Nanobody edits against a Chloroflexota blue copper protein

The target was a blue (type 1) copper domain-containing protein from Chloroflexota.

Target sequence: MLSGVPWLTGCGGAAEPIVEMGDGVQFDPLTLTVKVGATVTWQNTSTGMVHTATGDPAAVVDPANVRLPAGAAPWDSGPIRGGGSWSYRFDLPGEYRYCCVPHELAGMVATIVVEP

Starting nanobody, numbered sequentially along the chain like the target: QVQLVESGGGSVQAGGSLRLSCAASGRTISTYAVAWFRQAPGKERENVAVINPSGSLTYYAESVKGRFTISRDNAKNTVYLQMNSLKPEDTAVYYCAAFELVESGGRLRPTDVYWGQGTQVTVSS

Here is the predicted structure of the unmutated complex.
């Protein structure tokens, strides 16, 4: 019997939330709900398409495609190539609307809901 | 079903111009967003320009901004890419892609993407 250390590392090792970006030119899921302090990972699963995860109204063509909670800093992954990934930690609760800059006009827009 | 056929590719000296056309058939694409992509040998496919359905909003990759212009003529069911001041780095197969959009949750979202066969652009130094 191994005493002194519970299975917390095996039980508490929850997978980080993932948003996929594929050849379908959409974020999957379109709405992801996480708790404050969570780190979200965007994975580019496409066969060679560049994507971004961009929560910066100054970086997009239509600022209505981005919305940040009051006090939240803007964020921008920059280019994520096929097979690549990028992560961001959400420390403020609220609703974050964001888009993929190259595909914004093709409707590639999504939401992260950060619960307290 | 939408079919897209690109034309206007060819060989040109650096500094020259070409105009690509993407003619759609099978369905009008006036409610579709349209993009031009390019792919050079051994490189990933790069989005170079996008135009929204009405033609009122455009996006350009930094590498082509100021040199390339995307436009559309919805009456002809056709999208164009005017390429000026061409550089050897612009050598690639150019593809058009049409993004069928539907309204969902008060927002336009892509459902399907249709691709053309591609047209070769070669820019010699």
């Amino acid at each position: 019997m191994l005493s002194g250390v519970p299975w917390l590392t095996g039980c508490g090792g929850a997978a980080e939330p993932i948003v996929e970006m594929g050849d379908g030119v959409q974020f999957d899921p379109l709405t992801l709900t996480v708790k404050v302090g969570a780190t979200v990972t965007w994975q580019n699963t496409s066969t060679g398409m560049v994507h971004t995860a961009t929560g910066d109204p100054a970086a997009v063509v239509d600022p209505a495609n981005v919305r940040l909670p009051a006090g939240a800093a803007p964020w921008d992954s920059g280019p994520i190539r096929g097979g690549g990934s990028w992560s961001y930690r959400f420390d403020l609760p609220g609703e974050y609307r964001y888009c993929c800059v190259p595909h914004e006009l093709a409707g590639m827009v999504a939401t992260i809901v950060v619960e307290p | 079903q939408v079919q897209l056929v690109e034309s206007g590719g060819g060989s040109v000296q650096a500094g020259g111009s070409l105009r690509l056309s993407c003619a759609a058939s099978g369905r009008t694409i006036s409610t579709y967003a349209v993009a031009w992509f390019r792919q050079a040998p051994g490189k990933e496919r790069e989005n170079v320009a996008v135009i929204n359905p009405s033609g009122s909003l455009t996006y350009y990759a930094e590498s082509v901004k100021g040199r390339f212009t995307i436009s559309r003529d919805n009456a002809k069911n056709t999208v164009y890419l005017q390429m000026n001041s061409l550089k050897p780095e612009d050598t690639a197969v150019y593809y058009c892609a049409a993004f069928e959009l539907v309204e969902s949750g008060g927002r336009l979202r892509p459902t399907d993407v249709y691709w053309g066969q591609g047209t070769q652009v070669t820019v010699s130094s």

All structures and effects here were computed predictions, and nothing was measured in a lab.

The first mutant, G106->R, probably improved binding. The glycine, in CDR3, had no steady contact, whereas the arginine lay against target V109. Its neighbor, binder R107, left the like-charged target R97, settled against target G107 and hydrogen-bonded to the backbone of target G24 and V25. That rearrangement may have outweighed the loss of a hydrogen bond from binder R109 to target V109. This mutant became the template.

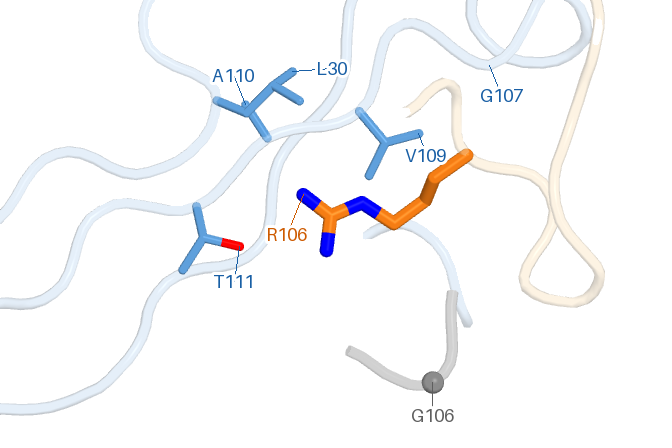
G106->R near target V109, A110 and T111, with the old side chain gray, the new one orange and target residues blue. Dashes in these pictures mark polar contacts in a single prediction; a bond that most other predictions lack is treated as absent in the text.

A33->F/V50->W/R107->M against the template gave a large predicted advantage to the template. Binder A33 in CDR1 had grazed target L105 and A106, and binder V50 in CDR2 had rested on them. The mutant could not be placed with confidence. Two bulky rings may have crowded that patch, and methionine cannot supply arginine's side-chain hydrogen bonds, but the effects could not be separated.

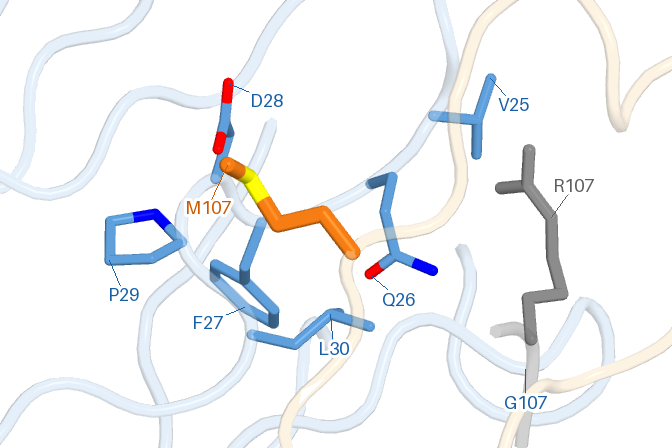
R107->M laid onto the template's pose, near target V25, Q26 and G107.

Applied to the template, G105->S was predicted to disfavor binding. The CDR3 glycine had brushed target G107, while serine made no lasting contact. Although a few contacts formed elsewhere, binder R106 left target V109, and binder R107 lost its bonds to target G24 and V25. Glycine's backbone freedom may have let the loop position both arginines.

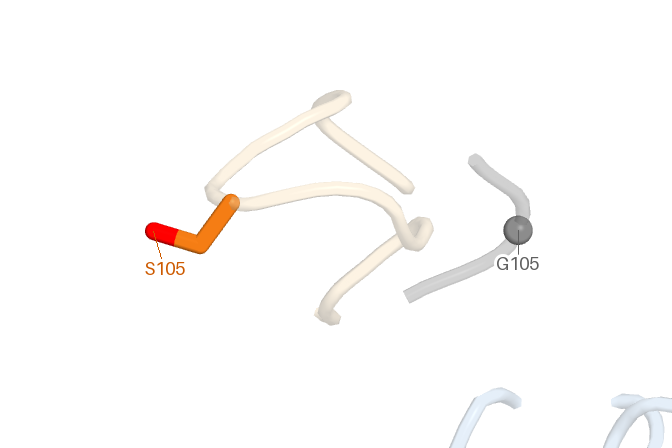
G105->S, with no target residue close enough to draw.

Introducing Y59->N/L101->I/G105->D gave much looser predicted binding. Binder Y59 in CDR2 had covered target V101 and P102, and the two CDR3 residues had lightly touched the target around G107. None of the replacements held a contact. The pose shifted, and framework N47 lost its hydrogen bond to the backbone of target P102. Losing the ring and the glycine could each have contributed.

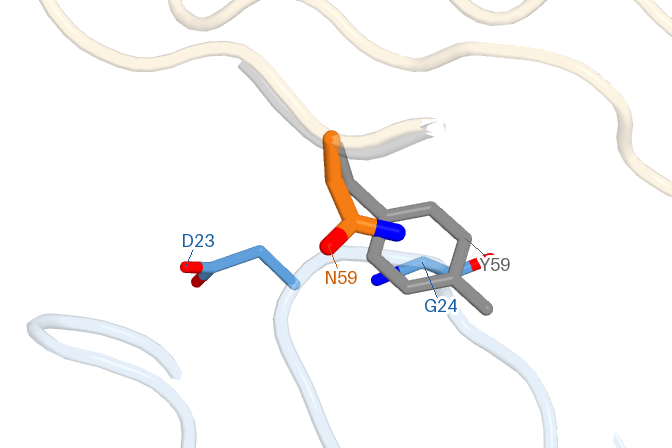
Y59->N, with target D23 and G24 drawn.

The L57->Y/Y59->M/F99->V mutant looked, in the model, like a far worse binder than the template. Binder L57 in CDR2 had sat on target V61 and L105, and binder F99 in CDR3 on target V25 and A106. The nanobody adopted a different pose, with Y57 on target G24, M59 on target Q26, D28 and L30, and V99 retaining only target A106. Reshaping three hydrophobic contacts at once apparently undid the original fit.

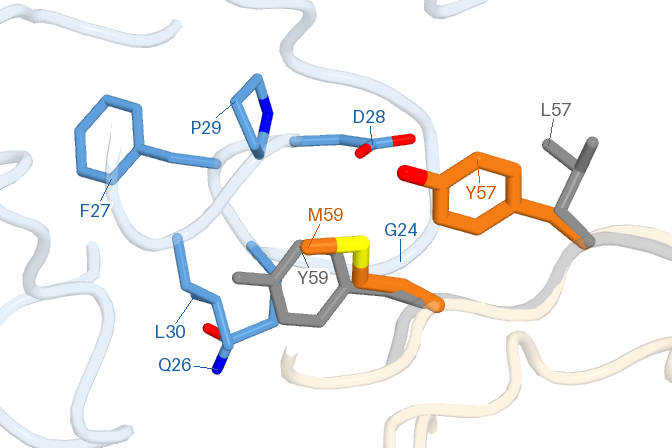
Y59->M and L57->Y near target G24, Q26, D28 and L30.

F99->Y alone probably impaired binding severely. Phenylalanine had fitted against target V25 and A106, but tyrosine yielded no reliable pose. The only addition was a hydroxyl, which suggests this nonpolar spot lacked either room or a hydrogen-bond partner for it.

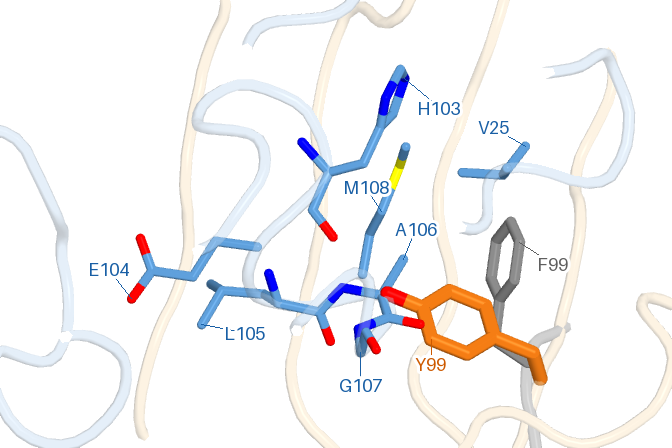
F99->Y laid onto the template's pose, near target V25, L105 and A106.

Set against the template, D112->E had the predicted advantage. Neither acid made a steady contact from this CDR3 position, and the only gain was binder P110 meeting target L30. The longer side chain may have adjusted the loop, but the contacts did not really explain the result. The edit was carried into the template.

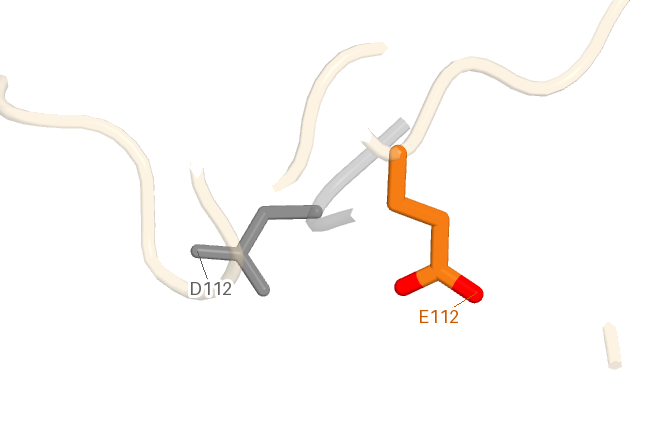
D112->E, with no target residue close enough to draw.

Applied to this new template, R106->S strongly disfavored binding in the prediction. Arginine had leaned on target V109 despite the positive charge of target R97 nearby, whereas serine held no contact. Binder R107 also lost its hold on target G24, V25 and G107 and returned toward target R97. This largely reversed the first mutant's rearrangement, suggesting that R106 helped keep its neighbor in place.

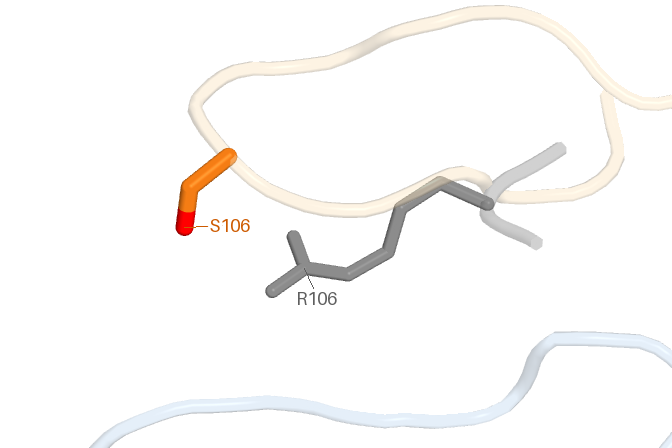
R106->S, with no target residue close enough to draw.

With L57->M/G105->V/T111->V introduced, predicted binding was much looser. Methionine kept the leucine's contacts with target V61 and L105 and added target D62. In CDR3, binder G105 had grazed target G107 and binder T111 had grazed target G24 and Q26, but neither valine held a contact. The two arginines lost the same interactions as with G105->S, making the glycine's removal a plausible, though not isolated, cause.

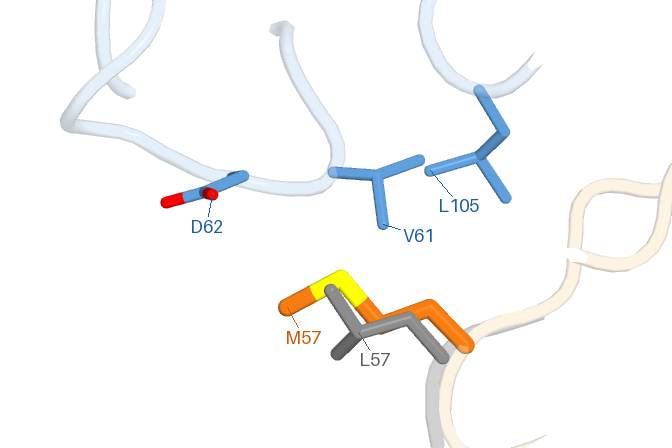
L57->M beside target V61, D62 and L105.

The F99->W mutant looked like a far worse binder than the template, as modelled. The phenylalanine's contact with target V25 and A106 gave way to no dependable pose at all. Together with the tyrosine result, this suggested a snug site that rejected larger, more polar rings.

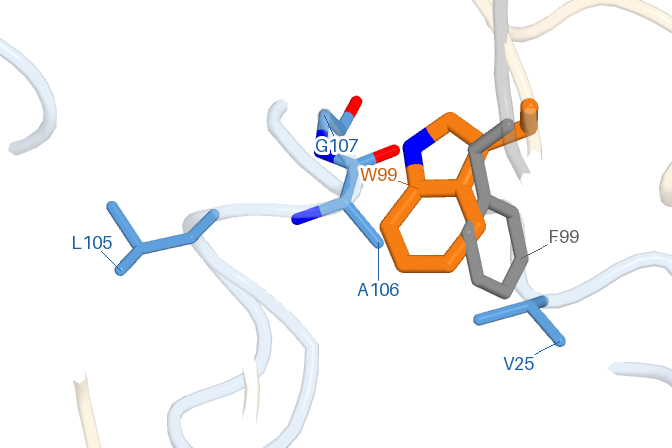
F99->W laid onto the template's pose, near target V25, L105, A106 and G107.

L101->T/R106->G/P110->I probably impaired binding. Where proline had touched target L30, isoleucine lay against target V25, A106, G107 and M108, with a backbone hydrogen bond to target Q26. Threonine only skimmed target A106. Glycine gave up target V109, and binder R107 again lost its bonds to target G24 and V25. The isoleucine's broader contact apparently could not make up for this, though it was never tried alone.

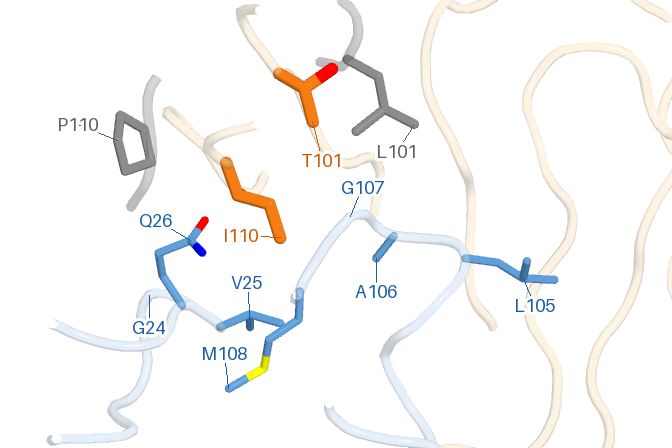
P110->I and L101->T near target V25, Q26, A106, G107 and M108.

Y59->I against the template left the template far ahead in predicted binding. Tyrosine had spanned target V61, V101 and P102. Isoleucine kept the first but traded the other two for target E104 and L105, while binder L57 lost target V61 and binder R106 lost target V109. Hydrophobicity alone seemed insufficient, perhaps because covering the target's V101 and P102 took a long, flat ring.

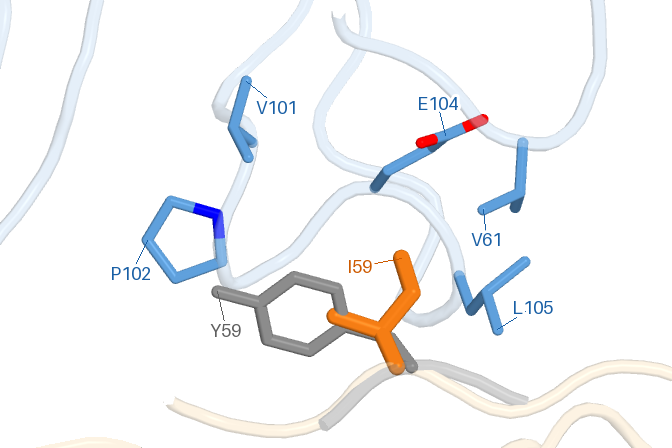
Y59->I among target V61, V101, P102, E104 and L105.

Applied to the template, V50->T/L101->V/R106->Y was predicted to disfavor binding heavily. The pose changed: position 50 moved from target L105 to target G24, position 101 left target L105, A106 and G107 to graze target G48, and tyrosine found no substitute for the arginine's contact with target V109. A polar threonine may have suited the target's leucine poorly, but any of the edits could have driven the move.

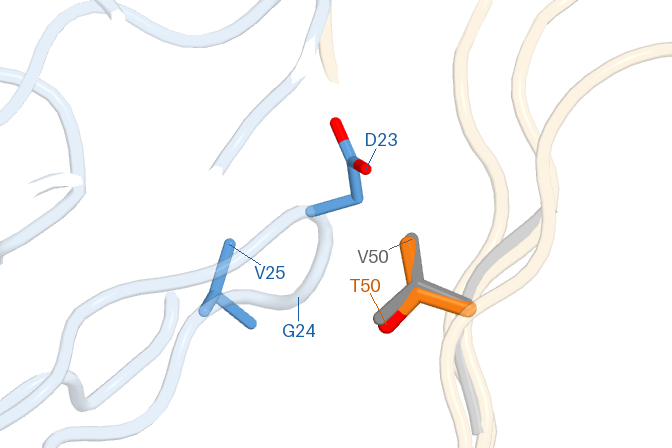
V50->T near target D23, G24 and V25.

Introducing L101->F led to much looser binding in the model. Leucine had only lightly touched target L105, A106 and G107. Phenylalanine instead lay on target V101 and P102, the surface binder Y59 had used. The pose shifted, pulling framework F37 off target M49, binder R106 off target V109 and binder P110 off target L30. The ring was probably too bulky for the original arrangement.

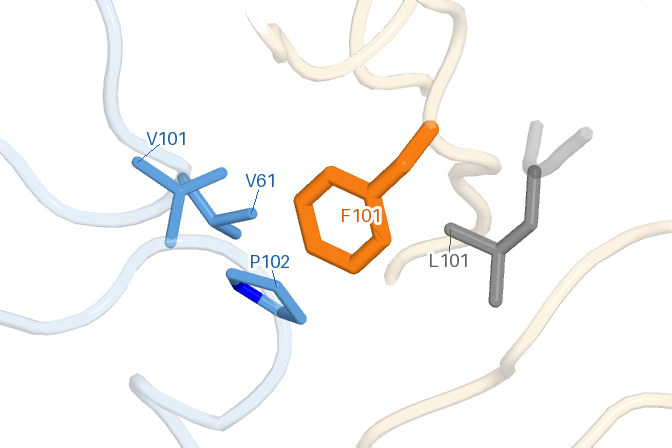
L101->F near target V61, V101 and P102.

The T28->S/Y32->F/V113->I mutant looked like a better binder than the template, by prediction. The two CDR1 positions had no steady contact before or after. In CDR3, valine had touched target G24, and isoleucine, one carbon larger, reached target V25 as well. That added nonpolar contact was a plausible explanation, but no mutant isolated it. All three edits were kept.

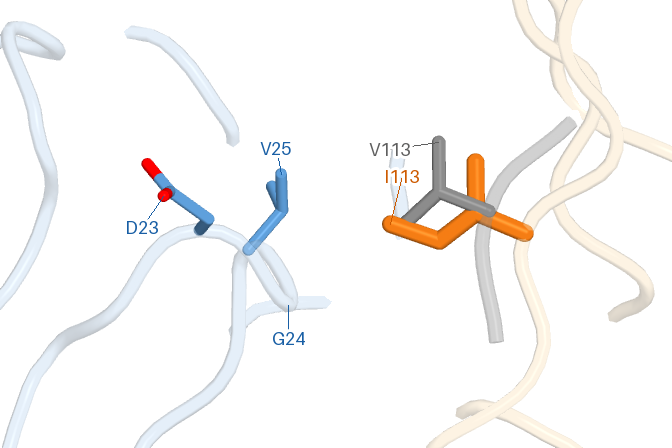
V113->I beside target D23, G24 and V25.

That mutant, carrying T28->S/Y32->F/G106->R/D112->E/V113->I, was the best design overall. It had a confidently modelled interface and was predicted to bind far better than the starting nanobody.

Final sequence: QVQLVESGGGSVQAGGSLRLSCAASGRSISTFAVAWFRQAPGKERENVAVINPSGSLTYYAESVKGRFTISRDNAKNTVYLQMNSLKPEDTAVYYCAAFELVESGRRLRPTEIYWGQGTQVTVSS

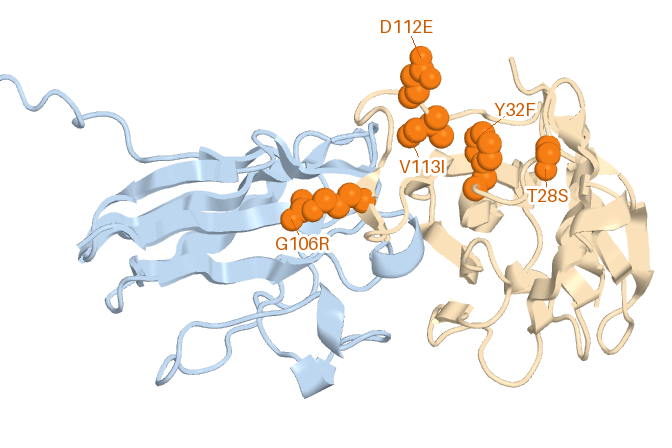
The final complex, with the target pale blue, the binder pale orange and side chains that differ from the start as orange spheres.

For this target, the predictions favored close-fitting hydrophobic side chains: binder F99 on target V25 and A106, Y59 across target V61, V101 and P102, V50 and L57 on target L105, and I113 on target G24 and V25. In CDR3 they favored glycine at 105 and two arginines, with R107 bonding to the backbone of target G24 and V25, and R106 ending up hydrogen-bonded to target T111. Glutamate was preferred to aspartate at 112 for unclear reasons. The framework also contributed, though it was never edited: F37 and W115 lay on target M49, E44 formed a salt bridge with target R81, and N47 bonded to the backbone of target P102.

The predictions argued against enlarging binder F99 or L101, removing the ring at 59, or replacing G105 or R106. New contacts at an edited position did not pay off when they came with a shifted pose or cost R107 its hydrogen bonds.